Variants of a minibinder against a DUF2442 domain-containing protein

The target is a bacterial DUF2442 domain-containing protein.

Target sequence: MNFQVRTPWIKATIVTPLENYRLQIVLETGQEMILDLTDVIGRKESYWRLKNPRYFRQAQIDSLGGIFWPEGEDLAPDGLKRYLAKD

Starting binder sequence: QEPKLYEQTLTEKELIKLGKRALKRLGGLSKKEIDDMARKGVEAVMENPGLLNAFVAMNVKIIREEDEKLLQ

A model of the two together, with the target as the first chain:
Amino acid sequence: MNFQVRTPWIKATIVTPLENYRLQIVLETGQEMILDLTDVIGRKESYWRLKNPRYFRQAQIDSLGGIFWPEGEDLAPDGLKRYLAKD
Amino acid sequence: QEPKLYEQTLTEKELIKLGKRALKRLGGLSKKEIDDMARKGVEAVMENPGLLNAFVAMNVKIIREEDEKLLQ
């Protein structure tokens, strides 16, 4: 059963892990974002596995349009902007 | 500031997932409790479709607020 709903996000569709705890994200609109997760990985104790680069690279898109790792870590799709890399 | 909203189609499974992720952030619940409570919440929405947007907004707010506490 499908539900028509209004949400405060555009779904991510592609995630490409980069070096130094960064992710390249493409949204459904084609817009690109570079995220830097260094701070949140250091602050959130449940994210301890993400410190391992081999595990970090297993990032994938979940069905809600956010980012997901195999052991359950996730980035909510409406909060991705808070991690924008500041180059 | 008021967030911009986008029209989307979500499945029952996606609504349950949203509820589970909000409950996981609150802490203090087993996996079984989280699954049962999320499924019950979506059952209520299916019985009362007018609750759909409130259900989504509530769970999104929980997730946003808990995640923001980590970065303050």
């Amino acid at each position: 059963m499908n539900f028509q709903v209004r949400t405060p996000w555009i779904k991510a569709t592609i995630v490409t892990p980069l070096e130094n705890y960064r992710l390249q994200i493409v949204l459904e609109t084609g817009q690109e974002m570079i995220l830097d997760l260094t701070d949140v990985i250091g602050r959130k104790e449940s994210y301890w596995r993400l410190k391992n680069p081999r595990y970090f690279r297993q990032a994938q898109i979940d069905s809600l349009g956010g980012i997901f790792w195999p052991e359950g870590e996730d980035l909510a799709p409406d909060g991705l902007k808070r991690y924008l890399a500041k180059d | 500031q008021e967030p911009k909203l986008y029209e989307q189609t979500l499945t029952e499974k996606e609504l349950i997932k949203l509820g589970k992720r909000a409950l996981k952030r609150l802490g203090g619940l087993s996996k079984k409790e989280i699954d049962d409570m999320a499924r019950k919440g979506v059952e209520a929405v299916m019985e009362n479709p007018g609750l759909l947007n409130a259900f989504v907004a509530m769970n999104v707010k929980i997730i946003r607020e808990e995640d923001e506490k980590l970065l303050q």

All structures and binding effects described here are predictions from modelled interfaces, not measurements.

In the first trial, the binder variant N53W is predicted to fall far short of the reference, meaning the best design so far, here the starting sequence. N53, in the binder's third helix, only grazes target V5 and R6, whereas tryptophan lies against target V5, T7 and P8. Elsewhere, binder L10 leaves target V5, and binder K17 loses its hydrogen bond to target S63. The large ring may gain its contacts by displacing the rest of the binder.

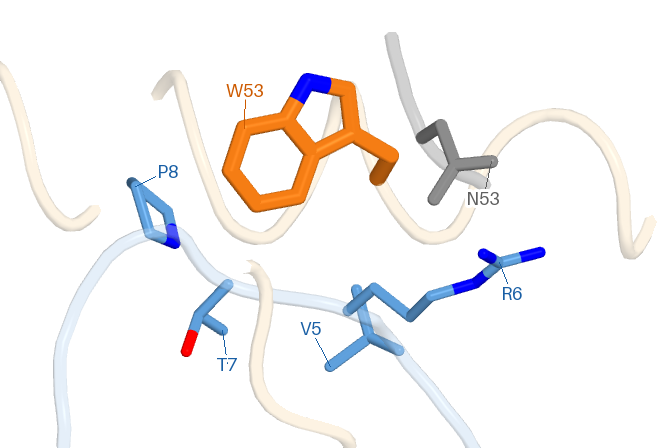
N53W beside target V5, R6, T7 and P8, with the old side chain gray, the new one orange and target residues blue. Throughout, dashed lines are the polar contacts of just the one model drawn; a bond that most other predictions lack is treated as absent in the text.

For D67E, also in the third helix, predicted binding is much lower. The aspartate has little contact with the target, while the longer glutamate hydrogen bonds to target Y83 and the backbone of A76. However, the links from binder K17 to target S63 and from binder V60 to target P8 are among those lost, suggesting that the new bonds come at the expense of the wider fit.

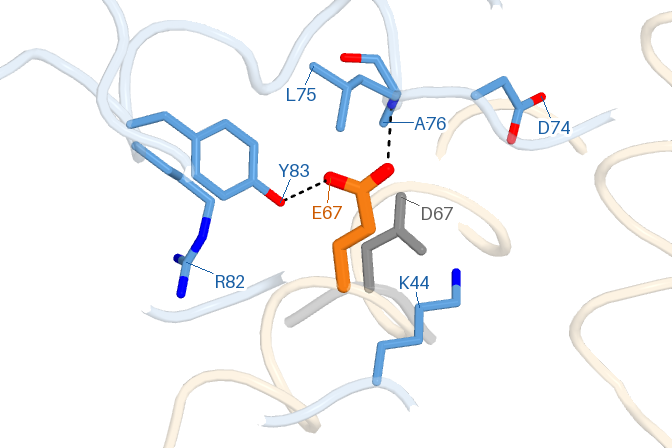
D67E among target K44, A76, R82 and Y83.

The I63M variant is predicted to perform worse than the reference. Isoleucine at this third-helix position just brushes target A76, and methionine settles against both A76 and P77. Binder R21 loses its salt bridge to target D74, but new hydrogen bonds form elsewhere, so the contacts do not clearly explain the decline.

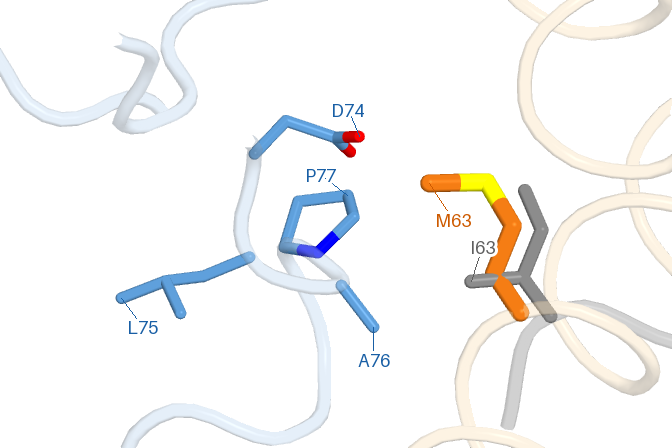
I63M near target D74, A76 and P77.

The L70V mutation enhances predicted affinity. Near the end of the third helix, leucine rests on target K44, while valine reaches both R43 and K44. The backbone of binder Q72 also gains a hydrogen bond to target R43. The shorter side chain plausibly lets the binder's tail sit closer, and this variant becomes the reference.

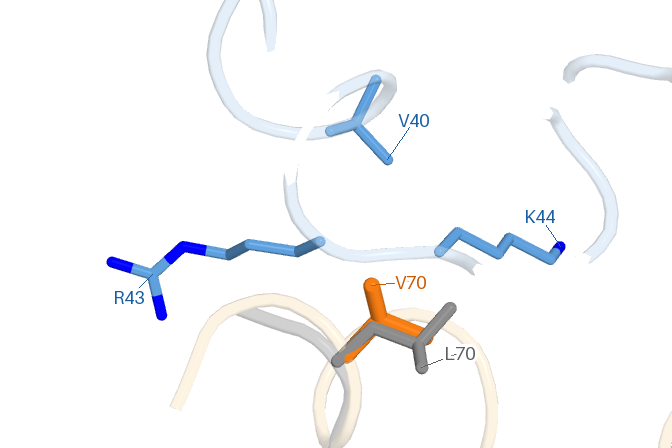
L70V with target V40, R43 and K44.

In this binder, K4P does not appreciably alter predicted binding. Position 4 lies in the N-terminal loop, where lysine and proline alike only skim target T7 and P8.

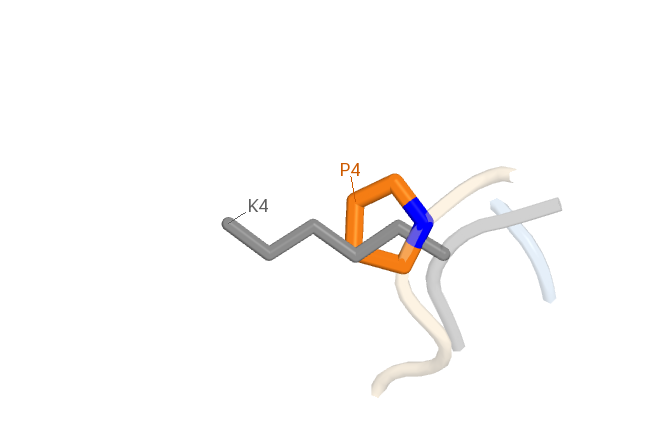
K4P, with no target residue close enough to be drawn.

Computed affinity following K4L turns out essentially unchanged. Leucine is just as peripheral to target T7 and P8, so neither charge nor hydrophobicity seems to matter much here. The reference keeps K4.

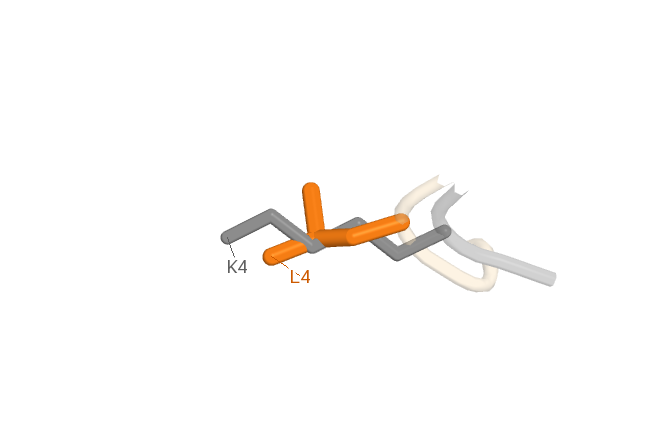
K4L, with no target residue within drawing distance.

The R21V variant's predicted binding underperforms the reference. From the first helix, arginine forms salt bridges with target D62 and D74. Valine still touches target D74 but cannot pair with either carboxylate, and binder K17 loses its bond to target S63. This acidic patch appears to prefer a long, positively charged partner.

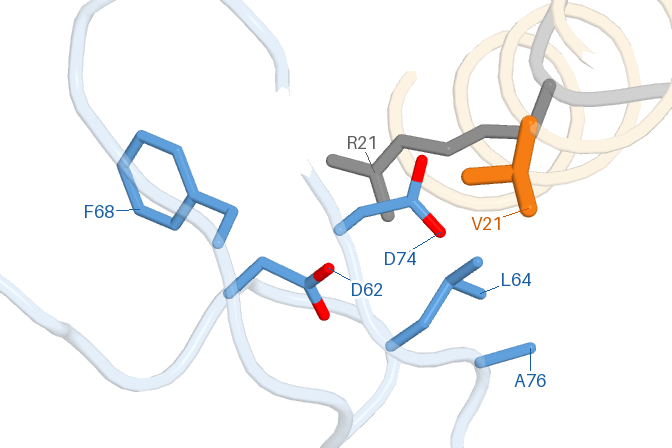
R21V facing target D62, L64 and D74.

For Q8H/K24Y/N53S, modelled binding is lower. In the binder's strand, histidine preserves glutamine's hydrogen bonds to target V5, T7 and W9. In the first helix, tyrosine trades lysine's bonds to target G72 and D74 for a hydrogen bond to target S46, while serine at binder position 53 makes no lasting contact. Because the mutations arrive together, none can be singled out as the cause.

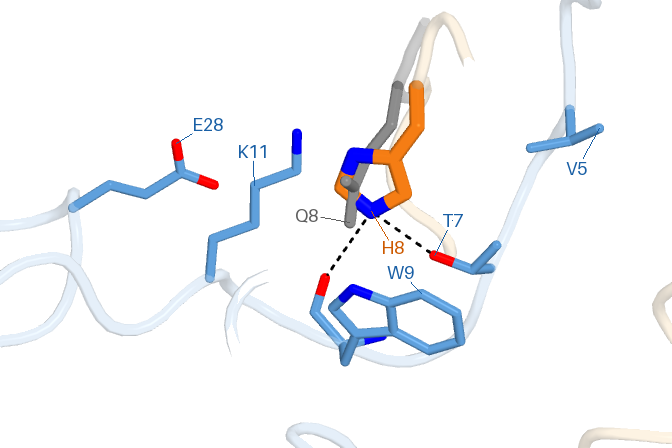
Q8H alongside target V5, T7, W9 and K11.

The L5S variant is expected to perform on par with the reference. Leucine in the N-terminal loop leans on target R6 and P8, whereas serine gives up P8 and hydrogen bonds to R6. Polar bonding may compensate for the lost nonpolar contact. The reference keeps L5.

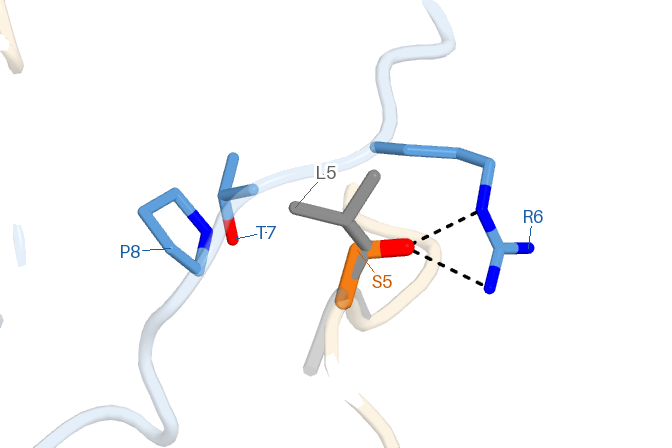
L5S next to target R6, T7 and P8.

The K24R mutation sharply reduces predicted affinity. Lysine donates a hydrogen bond to the backbone of target G72 and forms a salt bridge with target D74. Arginine merely rests against G72, and binder V70 loses contact with target R43. Conserving the charge is evidently not enough, perhaps because the broad guanidinium group fits poorly here.

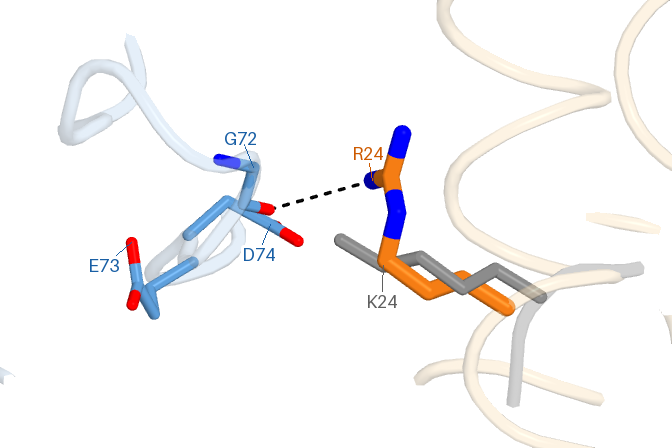
K24R near target G72, E73 and D74.

In this binder, K24A leaves predicted binding about the same. Alanine has no stable target contact, and even the salt bridge from binder R21 to target D74 lapses. The lysine's bonds therefore seem dispensable, which suggests that arginine's penalty comes from what it adds more than from what it removes. The reference retains K24.

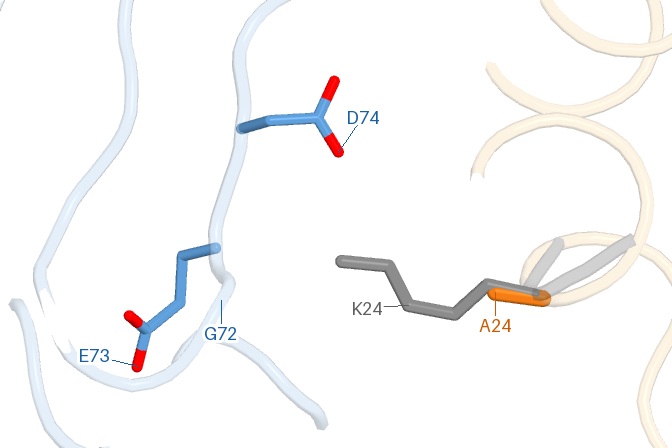
K24A near target G72, E73 and D74.

Predicted affinity following E14D turns out higher. Early in the first helix, glutamate lies against target S63 and L64. Aspartate, one methylene shorter, keeps the L64 contact and hydrogen bonds to S63. With the charge unchanged, the gain probably reflects better placement of the carboxylate. The reference now carries E14D/L70V.

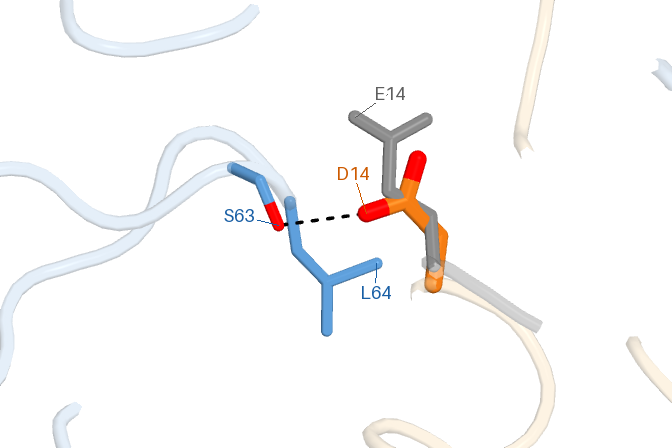
E14D beside target S63 and L64.

The D14Y/R21H/L71Y variant greatly underperforms the reference in predicted binding. Binder Y14 lacks the hydrogen bond to target S63, and binder H21 offers a hydrogen bond to target D62 in place of arginine's salt bridges. At the end of the third helix, Y71 keeps target R82 and Y83 but exchanges D39 and V40 for R43. Binder K17 also loses its hold on target S63 and L64. A weakened polar network is a likely contributor, though each mutation's share is unknown.

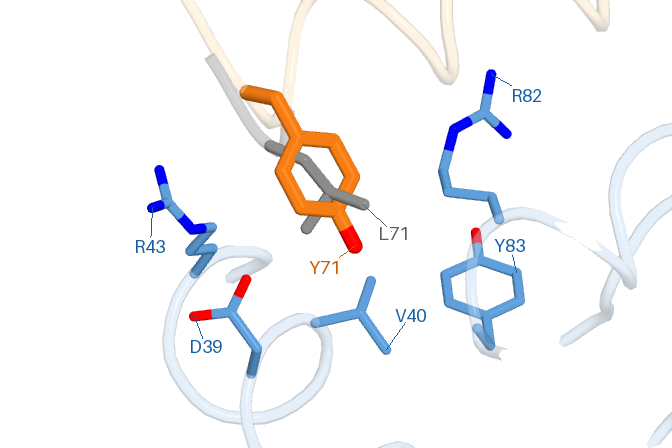
L71Y among target D39, V40, R43, R82 and Y83.

For Q72Y, computed binding is lower. The binder's terminal glutamine hydrogen bonds through its backbone to target R43, which tyrosine scarcely reaches. The ring may shift the tail out of position, an example of how a side chain can affect a bond made by the main chain.

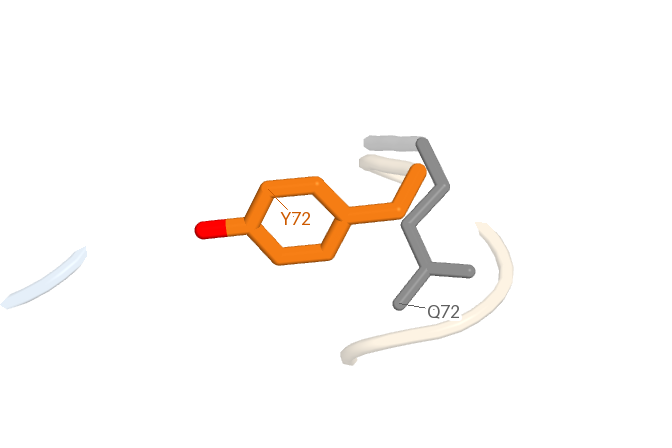
Q72Y, with no target residue near enough to be shown.

The L5E/Q8S/N53Q variant is predicted to perform about as well as the reference. Binder E5 forms a salt bridge with target R6, and binder Q53 hydrogen bonds to that residue's backbone. Binder S8 keeps the backbone pairing with target V5 but loses glutamine's contacts with target T7, W9 and K11. The gains and losses may cancel, or each may be small. None of these mutations is carried forward.

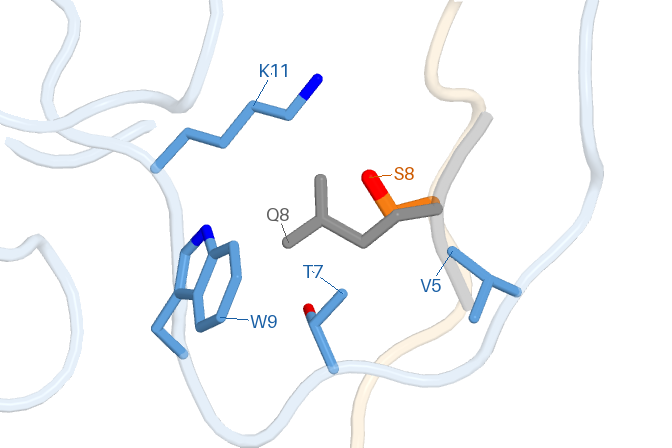
Q8S alongside target V5, T7, W9 and K11.

The E2P/L52A/E66H mutations together enhance predicted affinity. Binder position 2, in the N-terminal loop, has no persistent target contact before or after. In the third helix, A52 keeps leucine's contact with target F3 but not with V5, and H66 lightly brushes target K44 where glutamate had no steady partner. Elsewhere, binder L18 meets target L64, binder V45 meets target F3, and binder N53 hydrogen bonds to the backbone of target R6. A smaller residue at 52 may let the helices settle closer, but no variant isolates that effect. All three mutations join the reference.

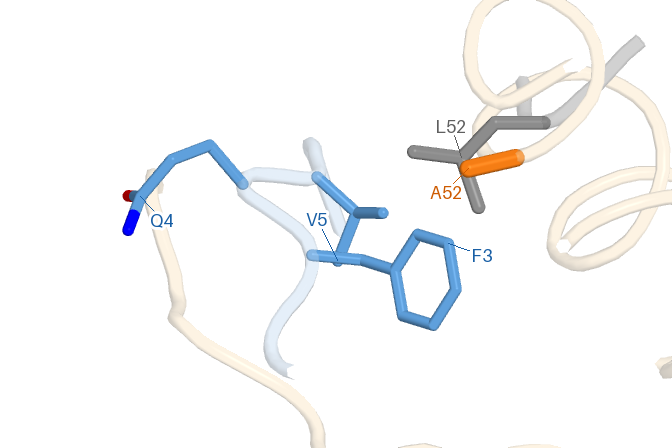
L52A with target F3, Q4 and V5.

In this binder, T11S makes no real difference to predicted binding. Threonine and serine at this strand position both have only marginal contact with target M1, N2 and F3, so the methyl group appears unimportant. The reference keeps T11.

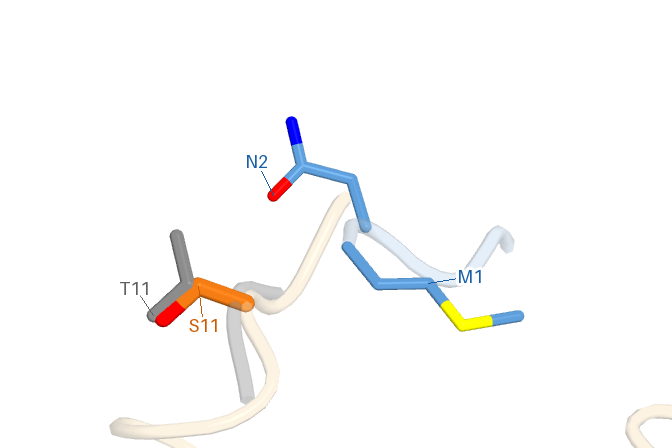
T11S near target M1 and N2.

The best design overall carries E2P/E14D/L52A/E66H/L70V. It is predicted to bind far better than the starting design, and its interface is modelled with confidence.

Final binder sequence: QPPKLYEQTLTEKDLIKLGKRALKRLGGLSKKEIDDMARKGVEAVMENPGLANAFVAMNVKIIREHDEKVLQ

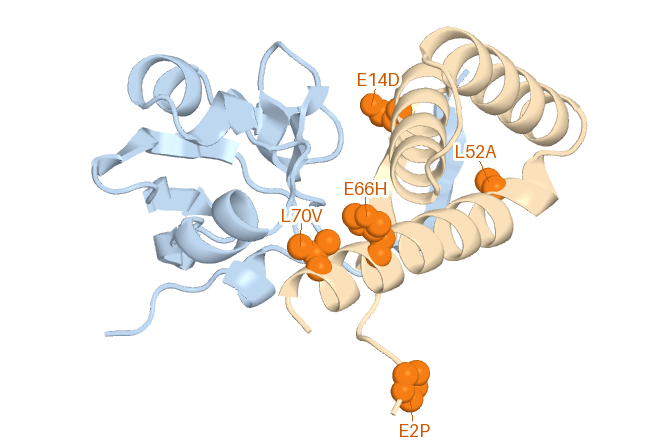
The final complex, with the target pale blue, the binder pale orange and side chains that differ from the start as orange spheres.

The predictions favor a binder whose Y6, Q8, L10 and E12 pair backbone to backbone with target T7, V5, F3 and M1. Beside this pairing, nonpolar binder residues L15, V45, A52, V56 and V60 cover target F3, V5 and W9. Along the first helix, the preferred residues are a short hydrogen-bonding aspartate at 14 and a lysine at 17 for target S63, with arginine at 21 for target D62 and D74. At the tail, the models favor a compact valine at 70, leucine at 71 against target V40, R82 and Y83, and glutamine over tyrosine at 72.

Binder positions 4, 5 and 11 tolerate the changes tried, and position 24 accepts alanine. The predictions argue against tryptophan at 53, arginine at 24, longer side chains at 63 and 67, and loss of the positive charge at 21. Against this target, added local contact is often a poor bargain when it disturbs interactions elsewhere.